An aspartate sits at the tip of a strand in our target, the bacterial CRISPR-associated endoribonuclease Cas2, offering a negative charge between a hydrophobic patch and a stretch rich in lysine and arginine.

Here is the target: MWIIVLFDLPTKTKIERKRYTLFRKRLMKGGFSMMQYSVYMRHCASDENARVHVHRVKNNLPPDGEVRIIKITDKQFARIEVFYGKKQKPTEKPPAQMELF

And here is the starting minibinder, 81 residues long: GDDDDDDQFILQIRLMILETLLRFLRRRRAANGGDGDDDDDDEEDEEFERMTEQTLPFMREMLSSLGPEERRFVLRRLLRR

This is the structural model for those sequences.
Amino acid sequence: MWIIVLFDLPTKTKIERKRYTLFRKRLMKGGFSMMQYSVYMRHCASDENARVHVHRVKNNLPPDGEVRIIKITDKQFARIEVFYGKKQKPTEKPPAQMELF
Amino acid sequence: GDDDDDDQFILQIRLMILETLLRFLRRRRAANGGDGDDDDDDEEDEEFERMTEQTLPFMREMLSSLGPEERRFVLRRLLRR
Repeated sequence: MWIIVLFDLPTKTKIERKRYTLFRKRLMKGGFSMMQYSVYMRHCASDENARVHVHRVKNNLPPDGEVRIIKITDKQFARIEVFYGKKQKPTEKPPAQMELF
Repeated sequence: GDDDDDDQFILQIRLMILETLLRFLRRRRAANGGDGDDDDDDEEDEEFERMTEQTLPFMREMLSSLGPEERRFVLRRLLRR
């Protein structure tokens, strides 16, 4: 099971940027890994473990902005990971189809 | 296929990720296009500029991997928000 945390926090002022960075660091300290800026993910071995980490995130929300928390299966995550091109080789272009058109 | 509902869910996740990145970039553009908040000694401000520069190519890659309809859908959500 995977937890994905997506957040949309204000970053205009110095205080807002500090809150953004603090929230990001708290996620990493909780075992989340950065998929992209504002998008963090964590693998959980069980639903009970996932609930613990979701509660931790909910208890440390920043004062402004939006935070979305999504639980997905390992199978669903593998389909998203393929979309991201996790093992994308710079020289691997699919030339056969795109070059013909 | 046998996973039509799952296909829609995966598309929704991808769109949420793209929307999240677009909102980050819009907030950064608004912050940079604002007035003279000239706290240049703010190391976090320089990190945010680096984050902006690194987010653009990633988002461009995600958009190019979508079909034309999905790409148009994402762009319409961006413009309406």

That aspartate is the target's Asp8. The binder's first helix runs past it, reaching from the target's Ile72 and Ile80 to Thr11, while its second helix covers Tyr20 and Tyr37. An acidic loop joins the helices. Every structure and binding outcome here is a computational estimate, and none has been measured. Each swap changes the binder and is judged against the working design, the best so far.

We begin with p.Phe9Gly, p.Ile13Ala, p.Arg27Phe and p.Phe48Val, which together are predicted to bind far more weakly. No reliable pose emerges, so we can only say what is given up. Phe9 and Ile13 cover the target's Ile72, Gln76 and Ile80, Arg27 pairs with Asp8, and Phe48 rests against Thr11, Arg17 and Tyr20. Losing so much at once probably overwhelms the interface, and we keep the starting design.

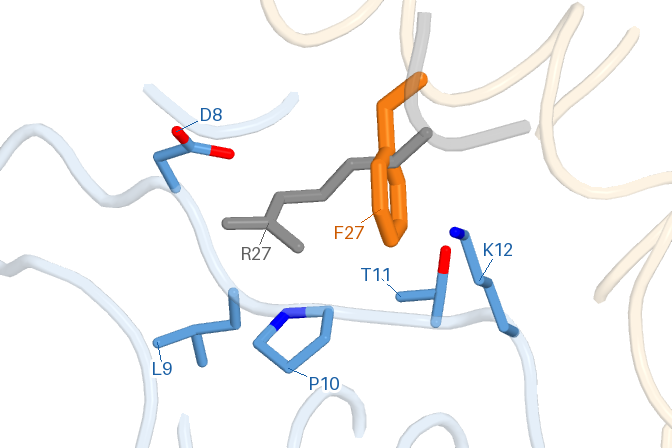
The p.Arg27Phe swap near target Asp8, Leu9, Pro10, Thr11 and Lys12, with the old side chain gray, the new one orange and target residues blue. Throughout, dashed lines are the polar contacts of just the one model drawn; only those that persist from model to model count as bonds in the text.

Next come p.Gln8Glu, p.Arg14Lys, p.Arg27His and p.Gln54Glu, and the design is predicted to bind more tightly. In the first helix, His27 replaces the salt bridge to target Asp8 with a hydrogen bond and still touches Pro10. Lys14 stays against Phe83 but gives up a bond to the backbone of Arg79. Glu54 keeps the hydrogen bond to Tyr37, and Glu8 has no lasting partner. Added negative charge may suit this basic target, though no swap can be singled out. This becomes the working design.

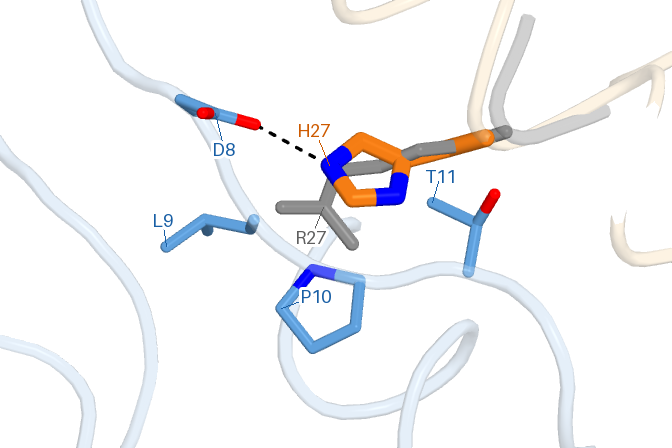
The p.Arg27His swap beside target Asp8, Leu9, Pro10 and Thr11.

With p.Arg28Gln, predicted binding is essentially unchanged. Arg28, late in the first helix, hydrogen-bonds to both the side chain and backbone of target Thr11, but lies near the like-charged Arg17. Glutamine keeps the side-chain bond, loses the backbone bond and removes the repulsion. Those effects may cancel, and Arg28 stays.

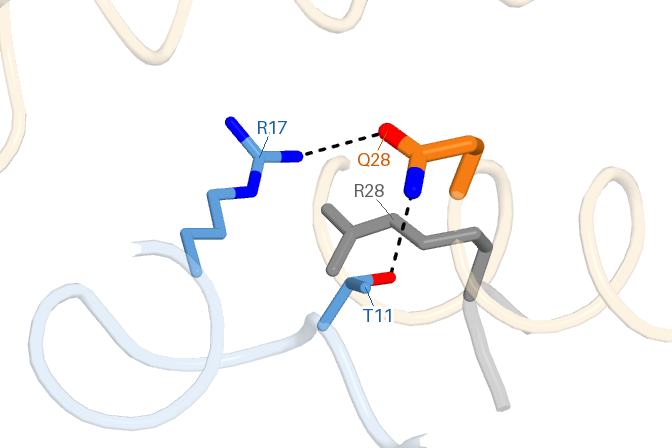
The p.Arg28Gln swap with target Thr11 and Arg17.

The combination of p.Arg28Lys, p.Ala31His, p.Asp40Gly and p.Asp41Val is predicted to diminish binding. Lys28 fails to hold target Thr11, and Val41 cannot keep the loop's salt bridge to Lys14, although the binder's Asp42 takes that over. Position 40 has no steady contact either way. His31 adds hydrogen bonds to Arg17 and the backbone of Lys12, apparently without making up for the rest. We leave these swaps behind.

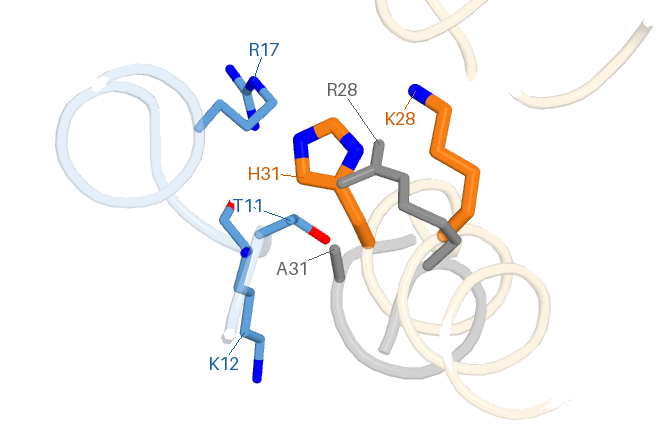
The p.Ala31His and p.Arg28Lys swaps near target Thr11, Lys12 and Arg17.

Now take p.Leu21Ser, which is predicted to boost binding. Leucine in the middle of the first helix leans on target Gln36. Serine hardly reaches it, but the binder's Thr55 now forms a hydrogen bond with that glutamine. A plausible reading is that a smaller side chain leaves room for the amide to find a polar partner. Ser21 joins the working design.

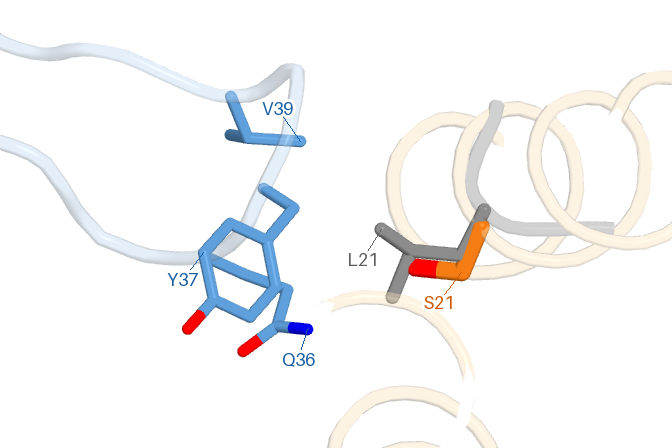
The p.Leu21Ser swap beside target Gln36, Tyr37 and Val39.

A design carrying p.Phe9Met, p.Ile17Ala, p.Glu19Arg and p.Pro57Thr is predicted to bind more weakly. Met9 keeps target Gln76 but loses Ile72. Ala17 is too short to fill isoleucine's place against Met35 and Val39. Arg19 abandons a salt bridge with Arg68, putting a positive charge where a negative one was paired, and position 57 stays off the target. Thinner packing and the charge reversal could both contribute, and none of this is kept.

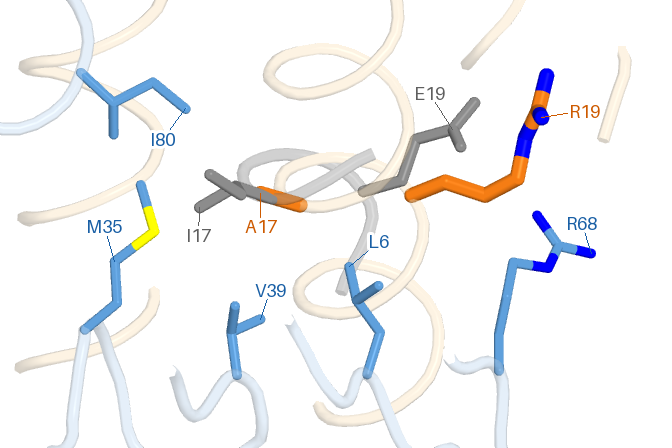
The p.Ile17Ala and p.Glu19Arg swaps among target Leu6, Met35, Val39, Arg68 and Ile80.

Consider p.Phe9Tyr, p.Arg23Ser, p.Arg28Glu and p.Phe48Gln, a set predicted to leave binding about level. Tyr9 preserves the packing on target Ile72 and Gln76. Ser23 trades salt bridges with Asp8 and Glu66 for a hydrogen bond to Asp8, Glu28 lets go of Thr11, and Gln48 only grazes Arg17. Removing the arginines relieves repulsion from the target's Arg68 and Arg17, which might compensate, but the contacts don't fully explain the tolerance. The working design stands.

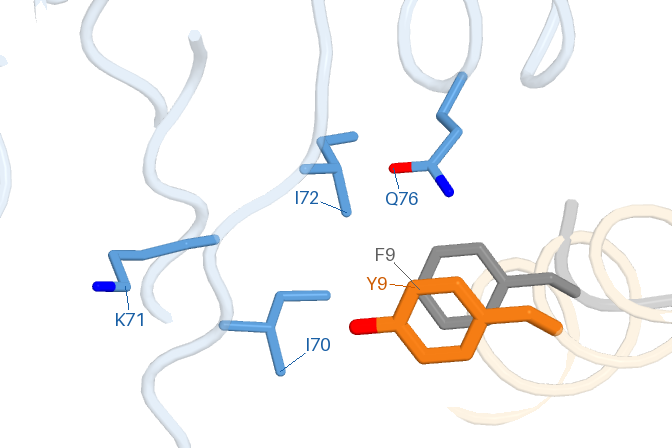
The p.Phe9Tyr swap by target Ile70, Lys71, Ile72 and Gln76.

Bringing in p.Asp39Tyr, p.Asp41Trp and p.Phe48Tyr is predicted to diminish binding. The loop's aspartates had formed salt bridges with target Arg17 and Lys14. Now the binder shifts: Tyr39 finds no stable partner, Trp41 takes Phe48's place against Thr11, Arg17 and Tyr20, and Tyr48 moves to Arg24, Met34 and Tyr37. The large loop residue may be competing for that site. We discard this design.

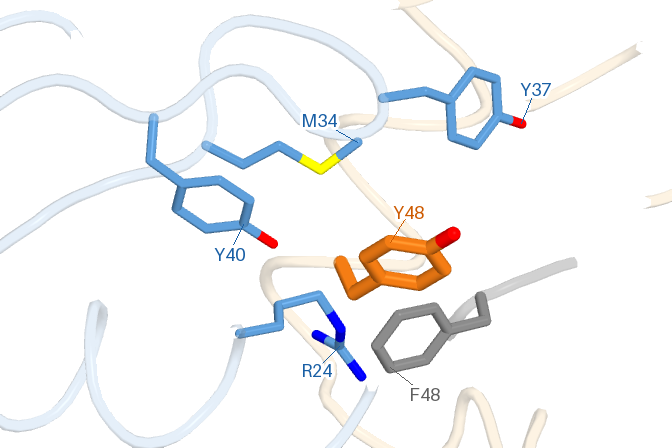
The p.Phe48Tyr swap with target Arg24, Met34, Tyr37 and Tyr40, the old binder overlaid on the new pose.

Trimming the first helix with p.Ile13Val makes no appreciable difference to predicted binding. Valine touches the target's Ile70 and Ile80 just as isoleucine does, so either branched hydrophobic side chain seems sufficient. We stay with Ile13.

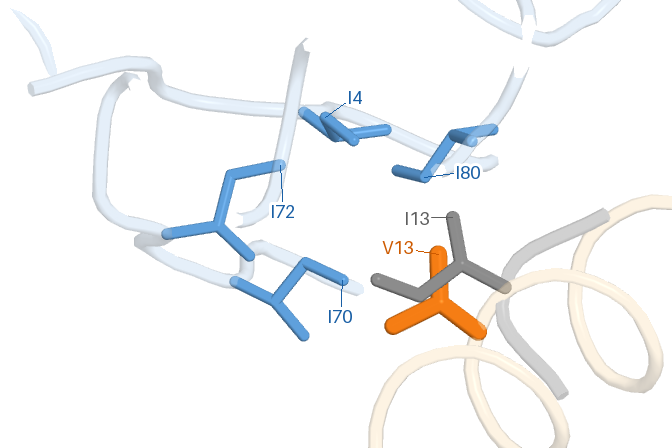
The p.Ile13Val swap among target Ile4, Ile70, Ile72 and Ile80.

One helical turn away, p.Phe9Ile is predicted to bind about as tightly as the working design. Isoleucine loses target Ile72 and only brushes Gln76, while the binder's Asp42 and Asp45 pick up contacts at the far end. The ring therefore looks dispensable on its own, but with nothing gained, Phe9 remains.

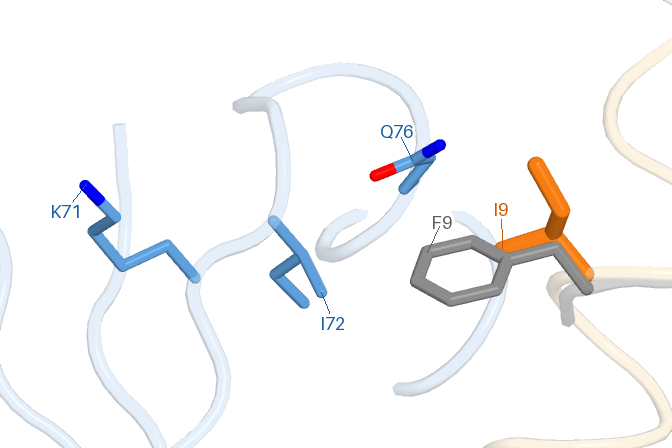
The p.Phe9Ile swap near target Lys71, Ile72 and Gln76.

Then we have p.Arg28Leu, p.Asp41Ile, p.Glu44Phe and p.Phe58Met, together predicted to bind more weakly. Leu28 cannot hydrogen-bond to target Thr11, and Ile41 exchanges a salt bridge with Lys14 for packing on Arg17. Phe44 settles against Thr11, Arg17 and Tyr20, which glutamate had scarcely engaged, and Met58 touches Tyr84 in place of Gln36. The pose moves, and the binder's Ile13, Glu19 and His27 lose contacts. Again a new aromatic at Phe48's site accompanies a shift, and we set the design aside.

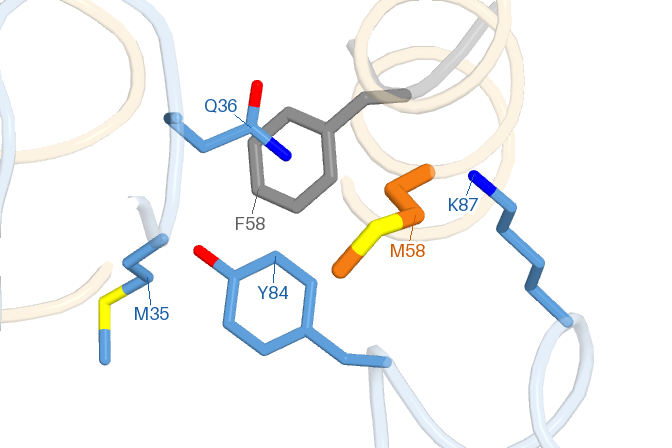
The p.Phe58Met swap with target Met35, Gln36, Tyr84 and Lys87, the old binder overlaid on the new pose.

On its own, p.Arg28His is predicted to diminish binding. Histidine barely reaches target Thr11, so arginine's hydrogen bonds disappear, and neighboring His27 slips off Leu9 and Pro10. The ring may fit this corner poorly. Lost bonds are unlikely to be the whole explanation, since the design with Glu28 also lacks them and holds level. Arg28 is retained.

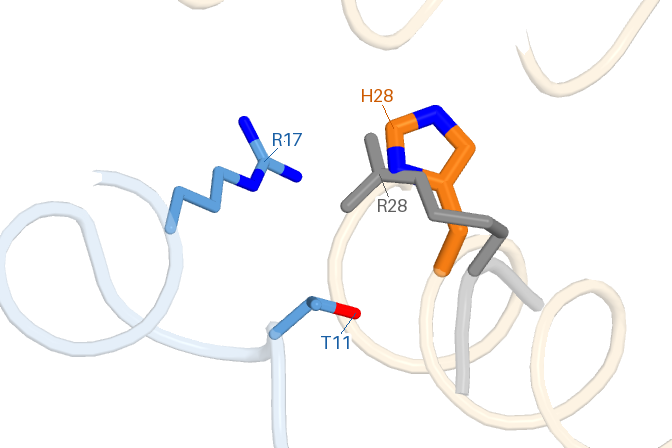
The p.Arg28His swap with target Thr11 and Arg17.

With p.Asp7Ala, p.Glu49Arg and p.Pro57Arg, the binder is predicted to bind more tightly. Ala7 gives up a salt bridge to target Arg79, and neither new arginine in the second helix holds the target. Elsewhere, the binder's Ser21 takes over from Thr55 in bonding to Gln36, Phe58 gains Met35, and Glu44 meets Arg17. Alanine favors helices and proline disrupts them, so the benefit may be structural, though the swaps are not tested separately. This is our new working design.

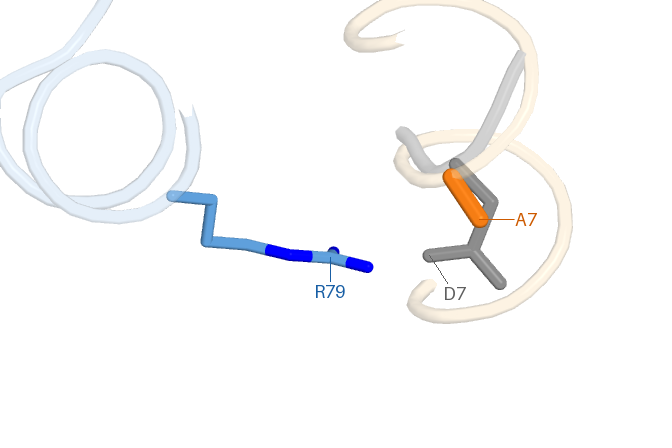
The p.Asp7Ala swap next to target Arg79.

In the second helix, p.Phe48Met is predicted to bind more weakly. Methionine touches the same target residues as phenylalanine, Thr11, Arg17 and Tyr20, so the contacts alone don't account for it. Perhaps a flat, rigid ring fits that surface better than a flexible chain. Phe48 stays.

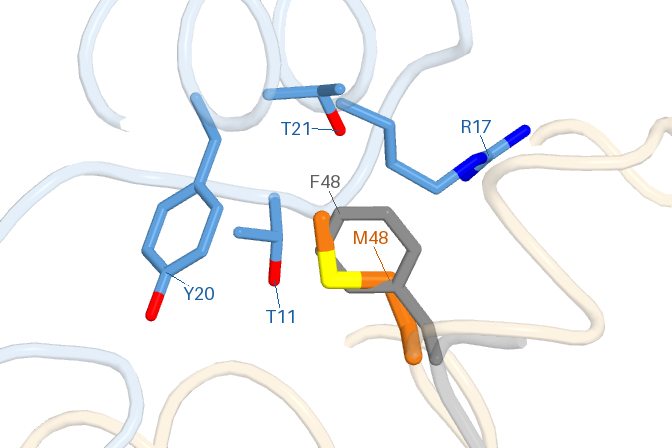
The p.Phe48Met swap against target Thr11, Arg17, Tyr20 and Thr21.

Combining p.Asp39Glu, p.Asp41Glu and p.Met51Gln is predicted to diminish binding. The loop swaps preserve charge and make little contact before or after. Met51 lies against target Tyr20 and Tyr37, whereas Gln51 keeps only Tyr37, and the binder's Arg28 also loses Thr11. A polar amide probably suits those rings less well, although its effect is not isolated. The working design is unchanged.

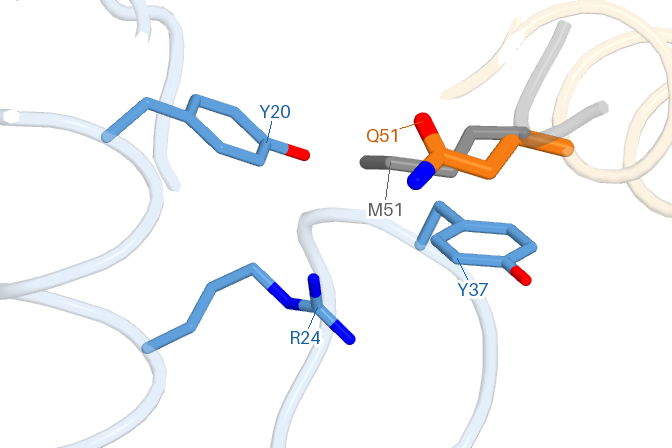
The p.Met51Gln swap by target Tyr20, Arg24 and Tyr37.

The swap p.Phe48Asp is predicted to bind more weakly. Although target Arg17 offers an opposite charge, the short aspartate makes no lasting contact. Phenylalanine's packing vanishes, and the binder's His27 and Arg28 lose Pro10 and Thr11. Charge alone seems a poor substitute for the ring, so we keep Phe48.

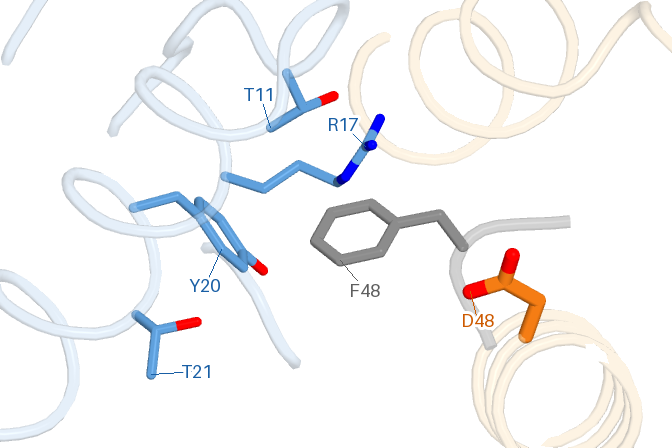
The p.Phe48Asp swap near target Thr11, Arg17, Tyr20 and Thr21.

The best design overall carries p.Asp7Ala, p.Gln8Glu, p.Arg14Lys, p.Leu21Ser, p.Arg27His, p.Glu49Arg, p.Gln54Glu and p.Pro57Arg. It is predicted to bind far more tightly than the start, with a confidently modelled interface.

Its sequence is: GDDDDDAEFILQIKLMILETSLRFLRHRRAANGGDGDDDDDDEEDEEFRRMTEETLRFMREMLSSLGPEERRFVLRRLLRR

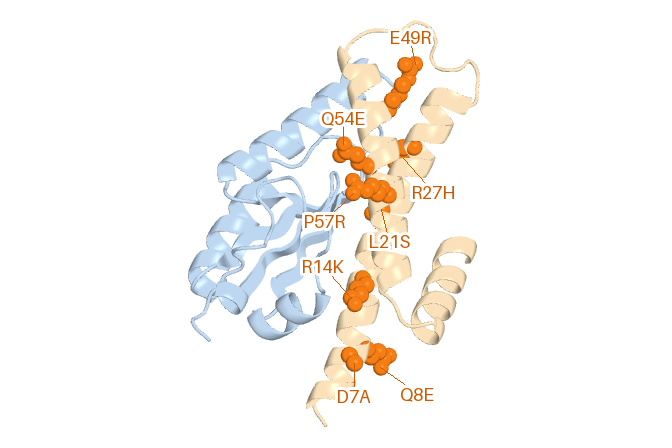
The final complex, with the target pale blue, the binder pale orange and side chains that differ from the start as orange spheres.

So what does this target want? The predictions favor a hydrophobic face on the binder's first helix, with positions 9, 10, 13 and 17 covering target Ile72, Ile80, Ile70, Met35 and Val39. There is latitude at 9 and 13. Further along, they favor small, polar serine at 21 beside Gln36, hydrogen-bonding residues at 23 and 27 facing Asp8, and arginine or glutamine at 28 for Thr11.

On the second helix, they favor phenylalanine at 48 against Thr11, Arg17 and Tyr20, although one combination tolerates glutamine. With less direct evidence, they support methionine at 51 against the target's tyrosines, a hydrogen-bond partner for Tyr37 at 54, and no proline at 57. They argue against histidine at 28, methionine or aspartate at 48, stripping several packing side chains at once, and replacing the acidic residues in and near the loop with bulky hydrophobic ones.